# A minibinder at a strand edge of a Devosia peptidase-domain protein

The binder covered an exposed β-strand edge, the hydrophobic patch beside it and several flanking loops on a peptidase S24/S26A/S26B/S26C domain-containing protein from Devosia sp. 66-22. Nothing was measured; the structures and outcomes were all computed predictions.

Target sequence: MPKSVTEWGHCYYVPVTFTHLEPRACEGETLVFDRAKAATRGDLVCIRPKADPNNVLVGVLVSKGAKVFRVALSLDGSAVVTGKLNTAELHPAIGVMSTRLDTPEGREVHRRNVAKRQAVA

Starting minibinder, 67 residues: QISAYAIFDGLEIEFDLDYLRKNEERIKKVMKLVREMIERSERNESLRAMLREILRILEEMLEEFNQ

Computed backbone of the complex, before any changes:
Amino acid sequence: MPKSVTEWGHCYYVPVTFTHLEPRACEGETLVFDRAKAATRGDLVCIRPKADPNNVLVGVLVSKGAKVFRVALSLDGSAVVTGKLNTAELHPAIGVMSTRLDTPEGREVHRRNVAKRQAVA
Amino acid sequence: QISAYAIFDGLEIEFDLDYLRKNEERIKKVMKLVREMIERSERNESLRAMLREILRILEEMLEEFNQ
């Protein structure tokens, strides 16, 4: 298993414990976010509230203006967050780490997740 | 359009109830999201209360859909 790389710069990790963004992010995977990159429309983003930076939301960036952003929490757009850039940060995902590949269970989950992504493509 | 809202930490989450009502799978996915949010909001009882009410609304929609 790869170790955390947060000590190497602007990256942090969020485990995917949810299914509402499959197949973009599958349950059991880990998303890697970059604090130093600007998020653009269509990116998977992490919303980090300044009041509670550990209570994050993950979604797809719909729009970002000078002061206000909108993020879809589901791929079909049925739940949308509107927030202010002065109260929360948005960081784009730069990668997805697979499940543990050093166990048979982790390899099976990984295979299933790859299949989910290929079925959409 | 009829929507439900949760507001916390400078964020406003809008749940499009008209859109959700049309498809059982949409309702189930958002219910799972709301349950996860409730679990993560242990420090914020006001948010938990709003999310529980939204969950109740979604549960009622699911029952209506399956009649």

The binder's second strand paired with that edge, its E12, E14 and D16 making backbone hydrogen bonds to target T82, V80 and S78. Its first helix lay against target D76 and S78, while its second reached the target loop from T17 to H20. Each trial modified the best design so far, called the template.

## 1. M37→L

Binder M37, on the second helix, rested against target L57. The prediction suggested that M37→L might leave the binder about as potent as the template. Leucine only grazed L57, while new contacts appeared with target N55 and the D76 backbone, perhaps compensating. Methionine was retained.

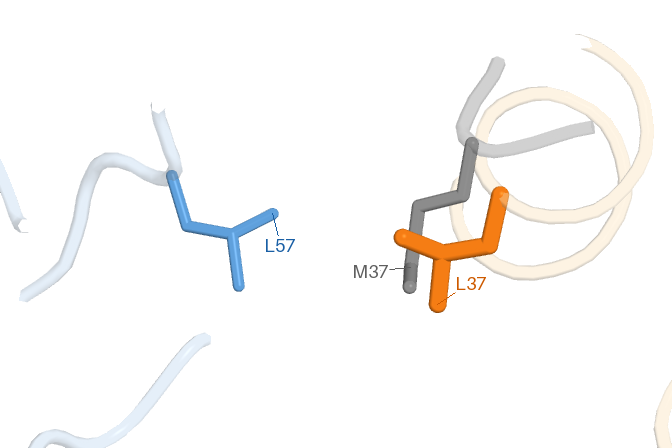
M37→L beside target L57, with the old side chain in gray, the new one in orange and the target in blue. Here and below, any dashes link polar atoms that lie close in one sampled model; the text goes by what most predictions agree on, which may be fewer bonds.

## 2. V30→A

Binder V30, also on the second helix, just brushed target S78. With V30→A, the binder was predicted to bind more readily, and this became the template. Alanine made no lasting contact itself, but binder Y19 gained a hydrogen bond to target D76, and binder E36 bonded to target T19, although binder L33 lost target L73. The smaller side chain may have let the helices settle more favorably.

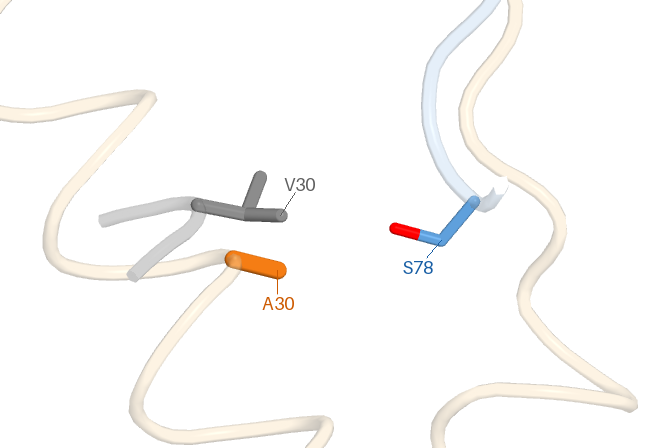
V30→A near target S78.

## 3. E36→L

Binder E36 lay against target F18 and hydrogen-bonded to the backbone and side chain of T19. Here E36→L lowered predicted binding. Leucine kept the F18 contact, but its side chain could not form hydrogen bonds, which probably explained the decline. Packing elsewhere against target P49, T19 and L73 also disappeared.

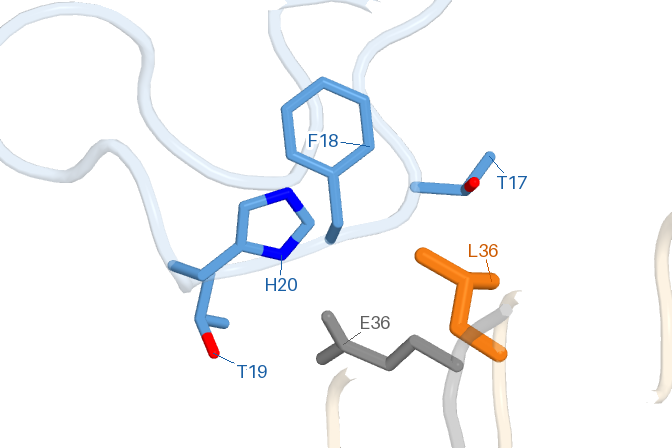
E36→L with target T17, F18, T19 and H20.

## 4. F8→L

Binder F8, on the first strand, leaned on target L57. The computed verdict on F8→L was that it destabilized binding. Leucine still reached L57, but binder I13 lost its contact with target L73. The broader aromatic ring may have been better at seating the hairpin on the hydrophobic patch.

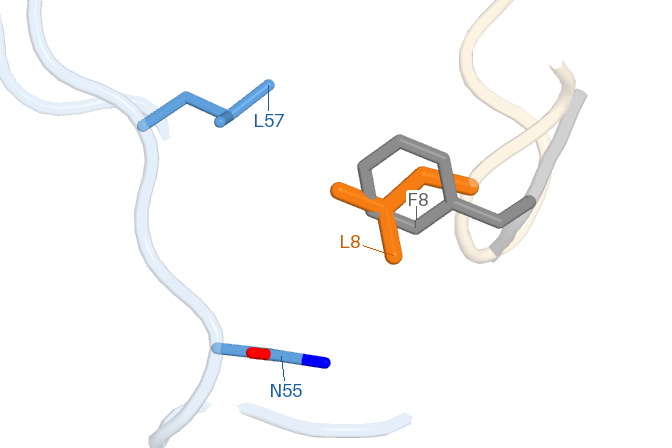
F8→L beside target N55 and L57.

## 5. L47→H

Binder L47, on the third helix, had no persistent contact with the target. Compared with the template, the binder carrying L47→H showed a loss of predicted affinity. Histidine also stayed clear of the interface, yet the hydrogen bonds to target D76 and T19 vanished, while contacts formed with target L73 and M1. A polar ring may have disturbed the binder's own helix packing.

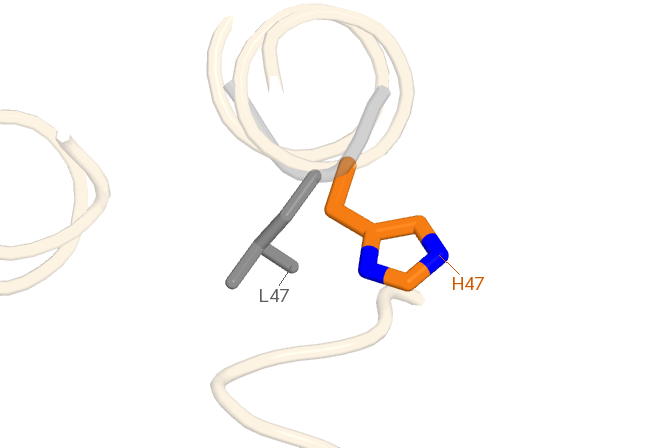
L47→H, with the old binder laid onto the new pose and no target residue near enough to draw.

## 6. F8→H/E12→H/E36→K

Binder F8 touched target L57, E12 paired with target T82, and E36 held target F18 and T19. Introducing F8→H/E12→H/E36→K gave much looser predicted binding. The binder could not be placed reliably, so there were no new contacts to interpret. Polarity at position 8 and charge reversal at 36 were plausible causes, but neither was isolated.

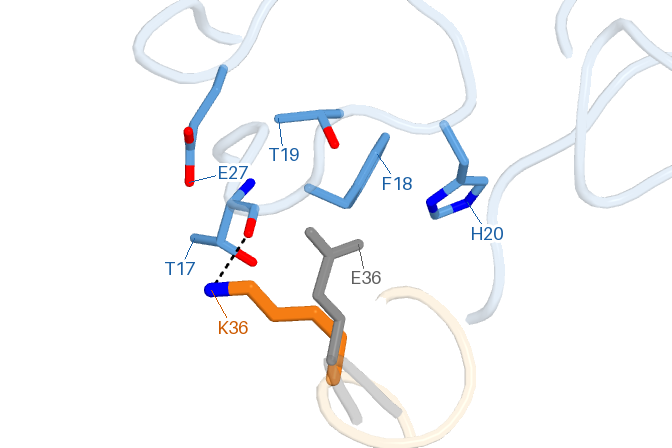
E36→K with target T17, F18, T19, H20 and E27.

## 7. F8→V/E12→P/F15→K

In the binder's hairpin, F8, E12 and F15 met target L57, T82 and A79, respectively. The model indicated that F8→V/E12→P/F15→K might render the binder far less potent than the template. No dependable arrangement emerged. Proline lacks the amide hydrogen used in strand pairing, and the other mutations removed aromatic surface, so any of them could have contributed.

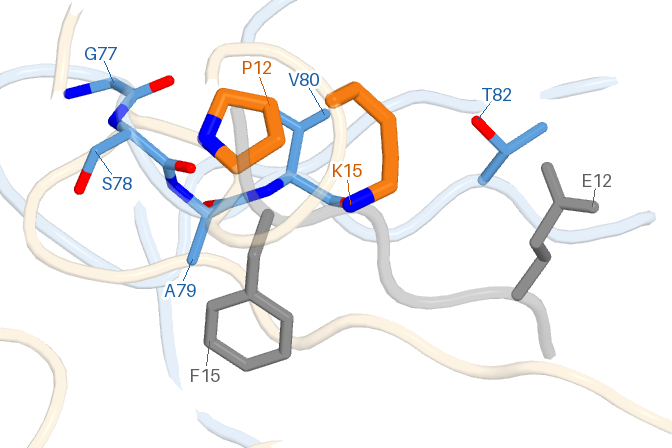
E12→P/F15→K laid onto the earlier design's pose, with target G77, S78, A79, V80 and T82.

## 8. D9→Q/L11→A/I13→T

Binder D9 sat on target P49 near D52, L11 covered target I47 and V81, and I13 met target L73 and V81. With D9→Q/L11→A/I13→T, the binder was expected to bind far less readily. Its position became uncertain. Stripping hydrophobic surface from positions 11 and 13 seemed a likely cause, though the effect of the glutamine could not be separated.

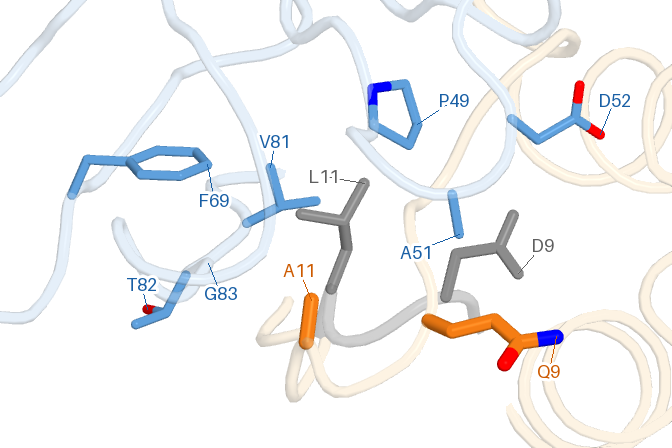
D9→Q/L11→A among target P49, A51, D52, F69, V81, T82 and G83.

## 9. E36→V

Binder E36 still engaged target F18 and T19 in the template. Here E36→V lowered modelled binding. Valine merely skimmed target T17 and F18, and binder K32 and M37 lost their respective contacts with target T19 and L73. As with leucine, a hydrocarbon apparently could not replace glutamate's hydrogen bonds, and valine is also less comfortable in a helix.

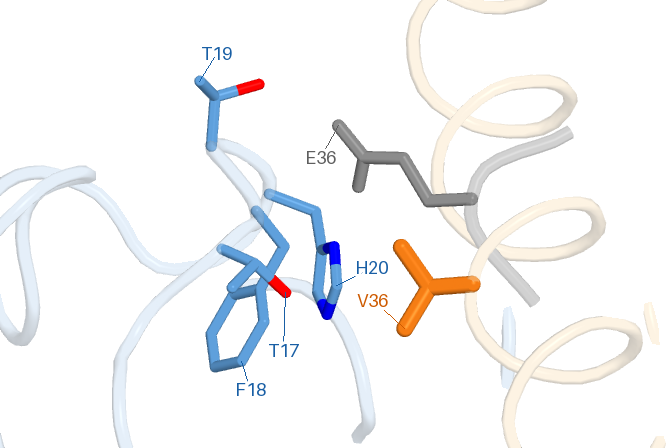
E36→V with target T17, F18, T19 and H20.

## 10. G10→N

Binder G10, in the hairpin turn, made glancing contact with target T82, G83, K84 and T87. G10→N was judged strongly destabilizing for predicted binding. The model offered no trustworthy complex. The turn may have needed glycine's unusual backbone freedom, or there may have been too little room for a side chain.

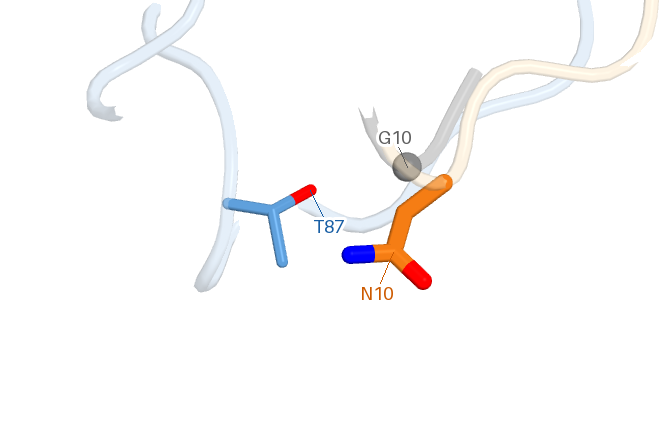
G10→N near target T87.

## 11. R40→L

Binder R40, on the second helix, lightly touched target T17, H20, V56 and L57. Relative to the template, the R40→L binder showed a loss of computed affinity. Leucine made similarly faint contacts, with target T17 and N55, and these small differences did not explain the result.

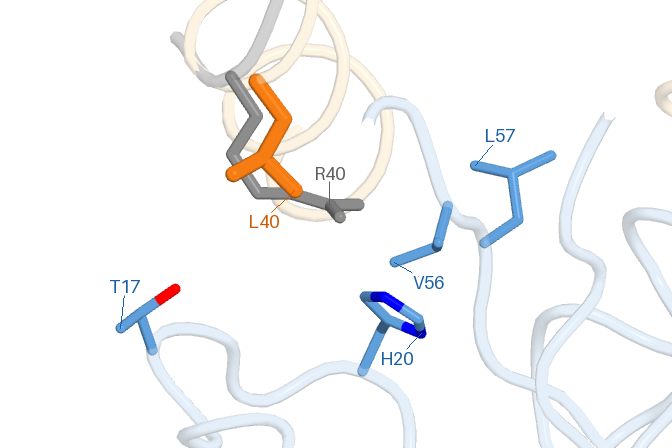
R40→L with target T17, H20, V56 and L57.

## 12. L20→A

Binder L20, on the first helix, pressed against target S78. When L20→A was introduced, the predicted binding became much looser. The binder no longer had a well-defined placement. Alanine was probably too small to support this end of the strand pairing, or to brace the helix against the rest of the binder.

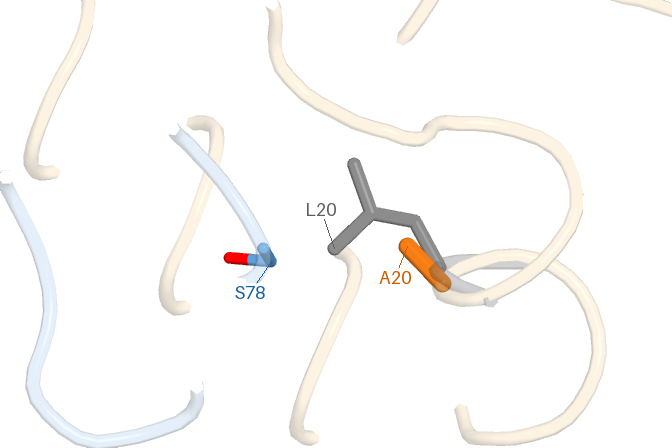
L20→A laid onto the earlier design's pose, beside target S78.

## 13. E14→W/L33→V/E36→W

Binder E14 paired with target V80, L33 rested on target H20, and E36 engaged target F18 and T19. By the prediction, E14→W/L33→V/E36→W might make the binder far less potent than the template. No convincing bound structure resulted. Losing E36 fitted the earlier single mutations, but the bulk at position 14 or the branched valine in the helix could also have mattered.

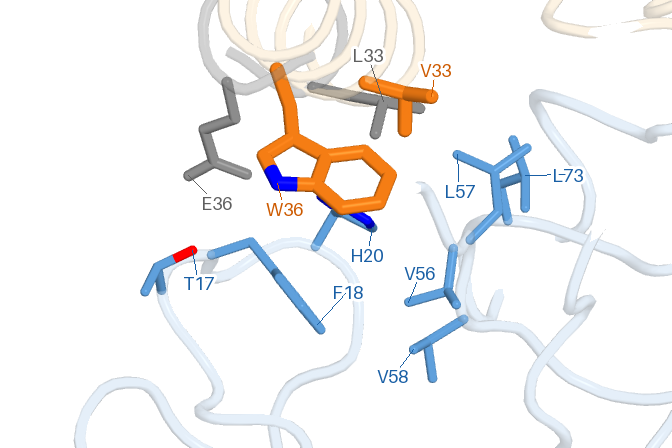
L33→V/E36→W among target T17, F18, H20, V56, L57, V58 and L73.

## 14. D9→N

Binder D9 lay on target P49, with its carboxylate close to that of target D52. With D9→N, the binder was predicted to bind far more readily, and it became the template. Asparagine preserved the P49 contact, while binder I13 lost target L73. The likeliest explanation was relief of charge repulsion by a neutral side chain of almost the same shape.

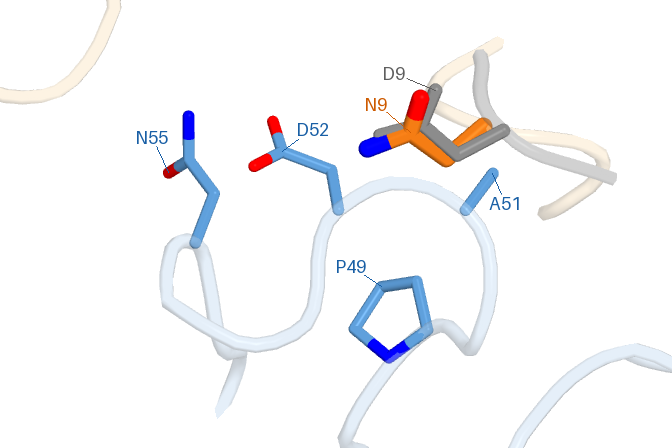
D9→N with target P49, A51, D52 and N55.

## 15. N44→Y

Binder N44, in the loop after the second helix, had no regular partner on the target. Here N44→Y lowered predicted binding. Tyrosine reached target D52 with a hydrogen bond, but binder E36 lost its bond to the side chain of target T19. The new peripheral contact may have come at the expense of a more useful one.

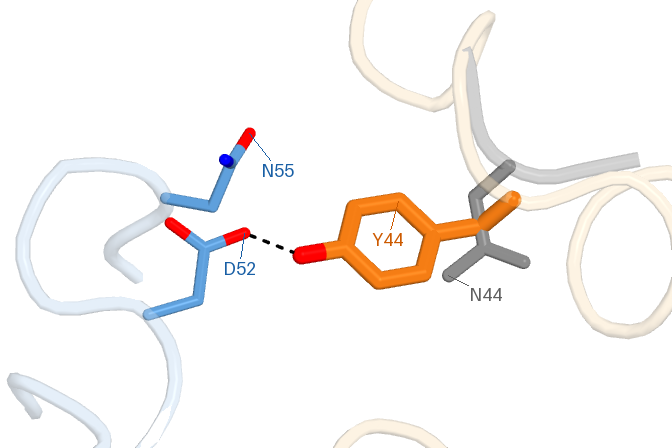
N44→Y near target D52 and N55.

## 16. N9→K

Binder N9 sat against target P49. The computed verdict on N9→K was that it greatly destabilized binding. The bound geometry was too uncertain to read. Although lysine might have been expected to attract target D52, opposite charge was apparently not enough, and the turn probably preferred the compact shape shared by asparagine and aspartate.

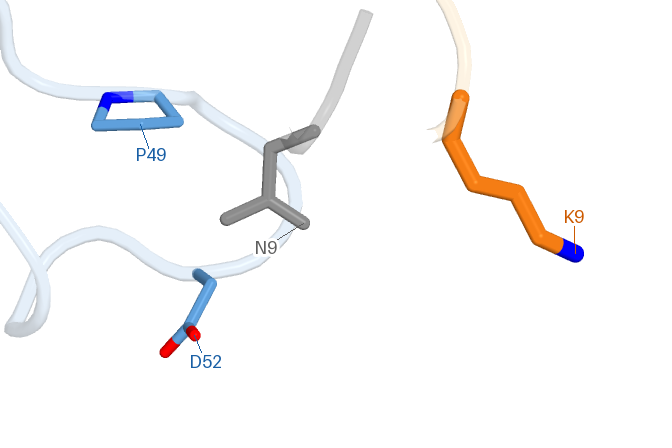
N9→K laid onto the earlier design's pose, with target P49 and D52.

## 17. I2→K/E12→Q/L20→Y

Binder I2 had no stable target contact, E12 paired with target T82, and L20 rested on target S78. Compared with the template, the binder carrying I2→K/E12→Q/L20→Y showed a gain in predicted affinity, and all three mutations were kept.

K2 remained off the interface, and Q12 preserved the backbone pairing. Y20 lay against target S78 and hydrogen-bonded to its backbone and side chain, while binder D16 also settled against that serine. These contacts made tyrosine a tempting explanation, but no variant tested it alone.

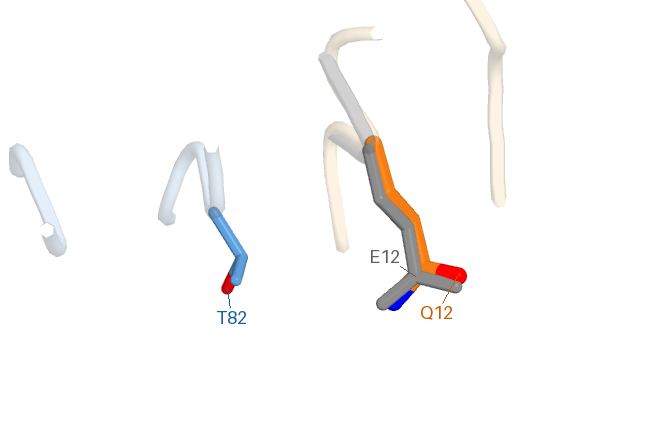
E12→Q opposite target T82.

## The resulting design

The best design combined I2→K/D9→N/E12→Q/L20→Y/V30→A and was predicted to bind far better than the starting binder.

Final sequence: QKSAYAIFNGLQIEFDLDYYRKNEERIKKAMKLVREMIERSERNESLRAMLREILRILEEMLEEFNQ

Its interface was modelled with confidence and retained the original strand pairing. In this model, binder N9 also hydrogen-bonded to target D52, and binder R40 lay against target F18.

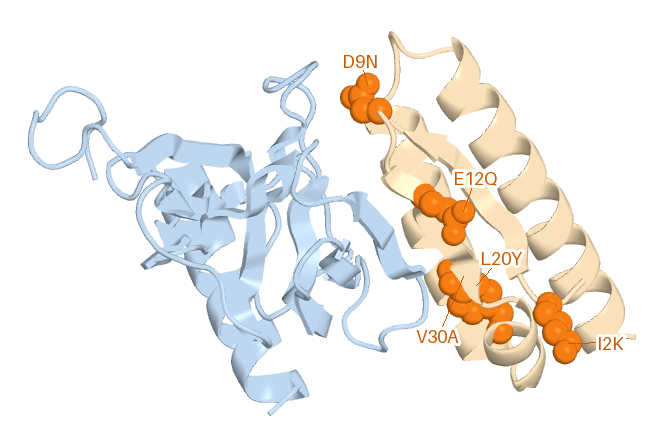
The whole final complex, with the target in pale blue, the binder in pale orange and the side chains that differ from the start as orange spheres.

## What this target wants from a binder

The predictions favored a strand whose backbone, at binder positions 12, 14 and 16, paired with target T82, V80 and S78. Substantial hydrophobic side chains flanked it: binder F8 on target L57, L11 on target I47 and V81, I13 on target V81, and F15 on target A79. In the binder's turn, they favored glycine at 10 and a compact, neutral asparagine at 9, facing target P49 and D52.

On the binder's helices, the preferred arrangement had glutamate at 36 bonding to target T19, tyrosine at 19 reaching target D76, and a large residue at 20 against target S78, with tyrosine adding hydrogen bonds there. Alanine was preferred to valine at 30, while 37 accepted either methionine or leucine.

The predictions argued against aspartate or lysine at binder position 9, hydrophobic replacements for E36, and smaller side chains at 8 or 20. Proline in the pairing strand and loss of its hydrophobic face also looked risky, though these were tested only in combination. Binder R40, N44 and L47 each fared better than the replacement tried, so having little contact with the target did not make a position safe to change.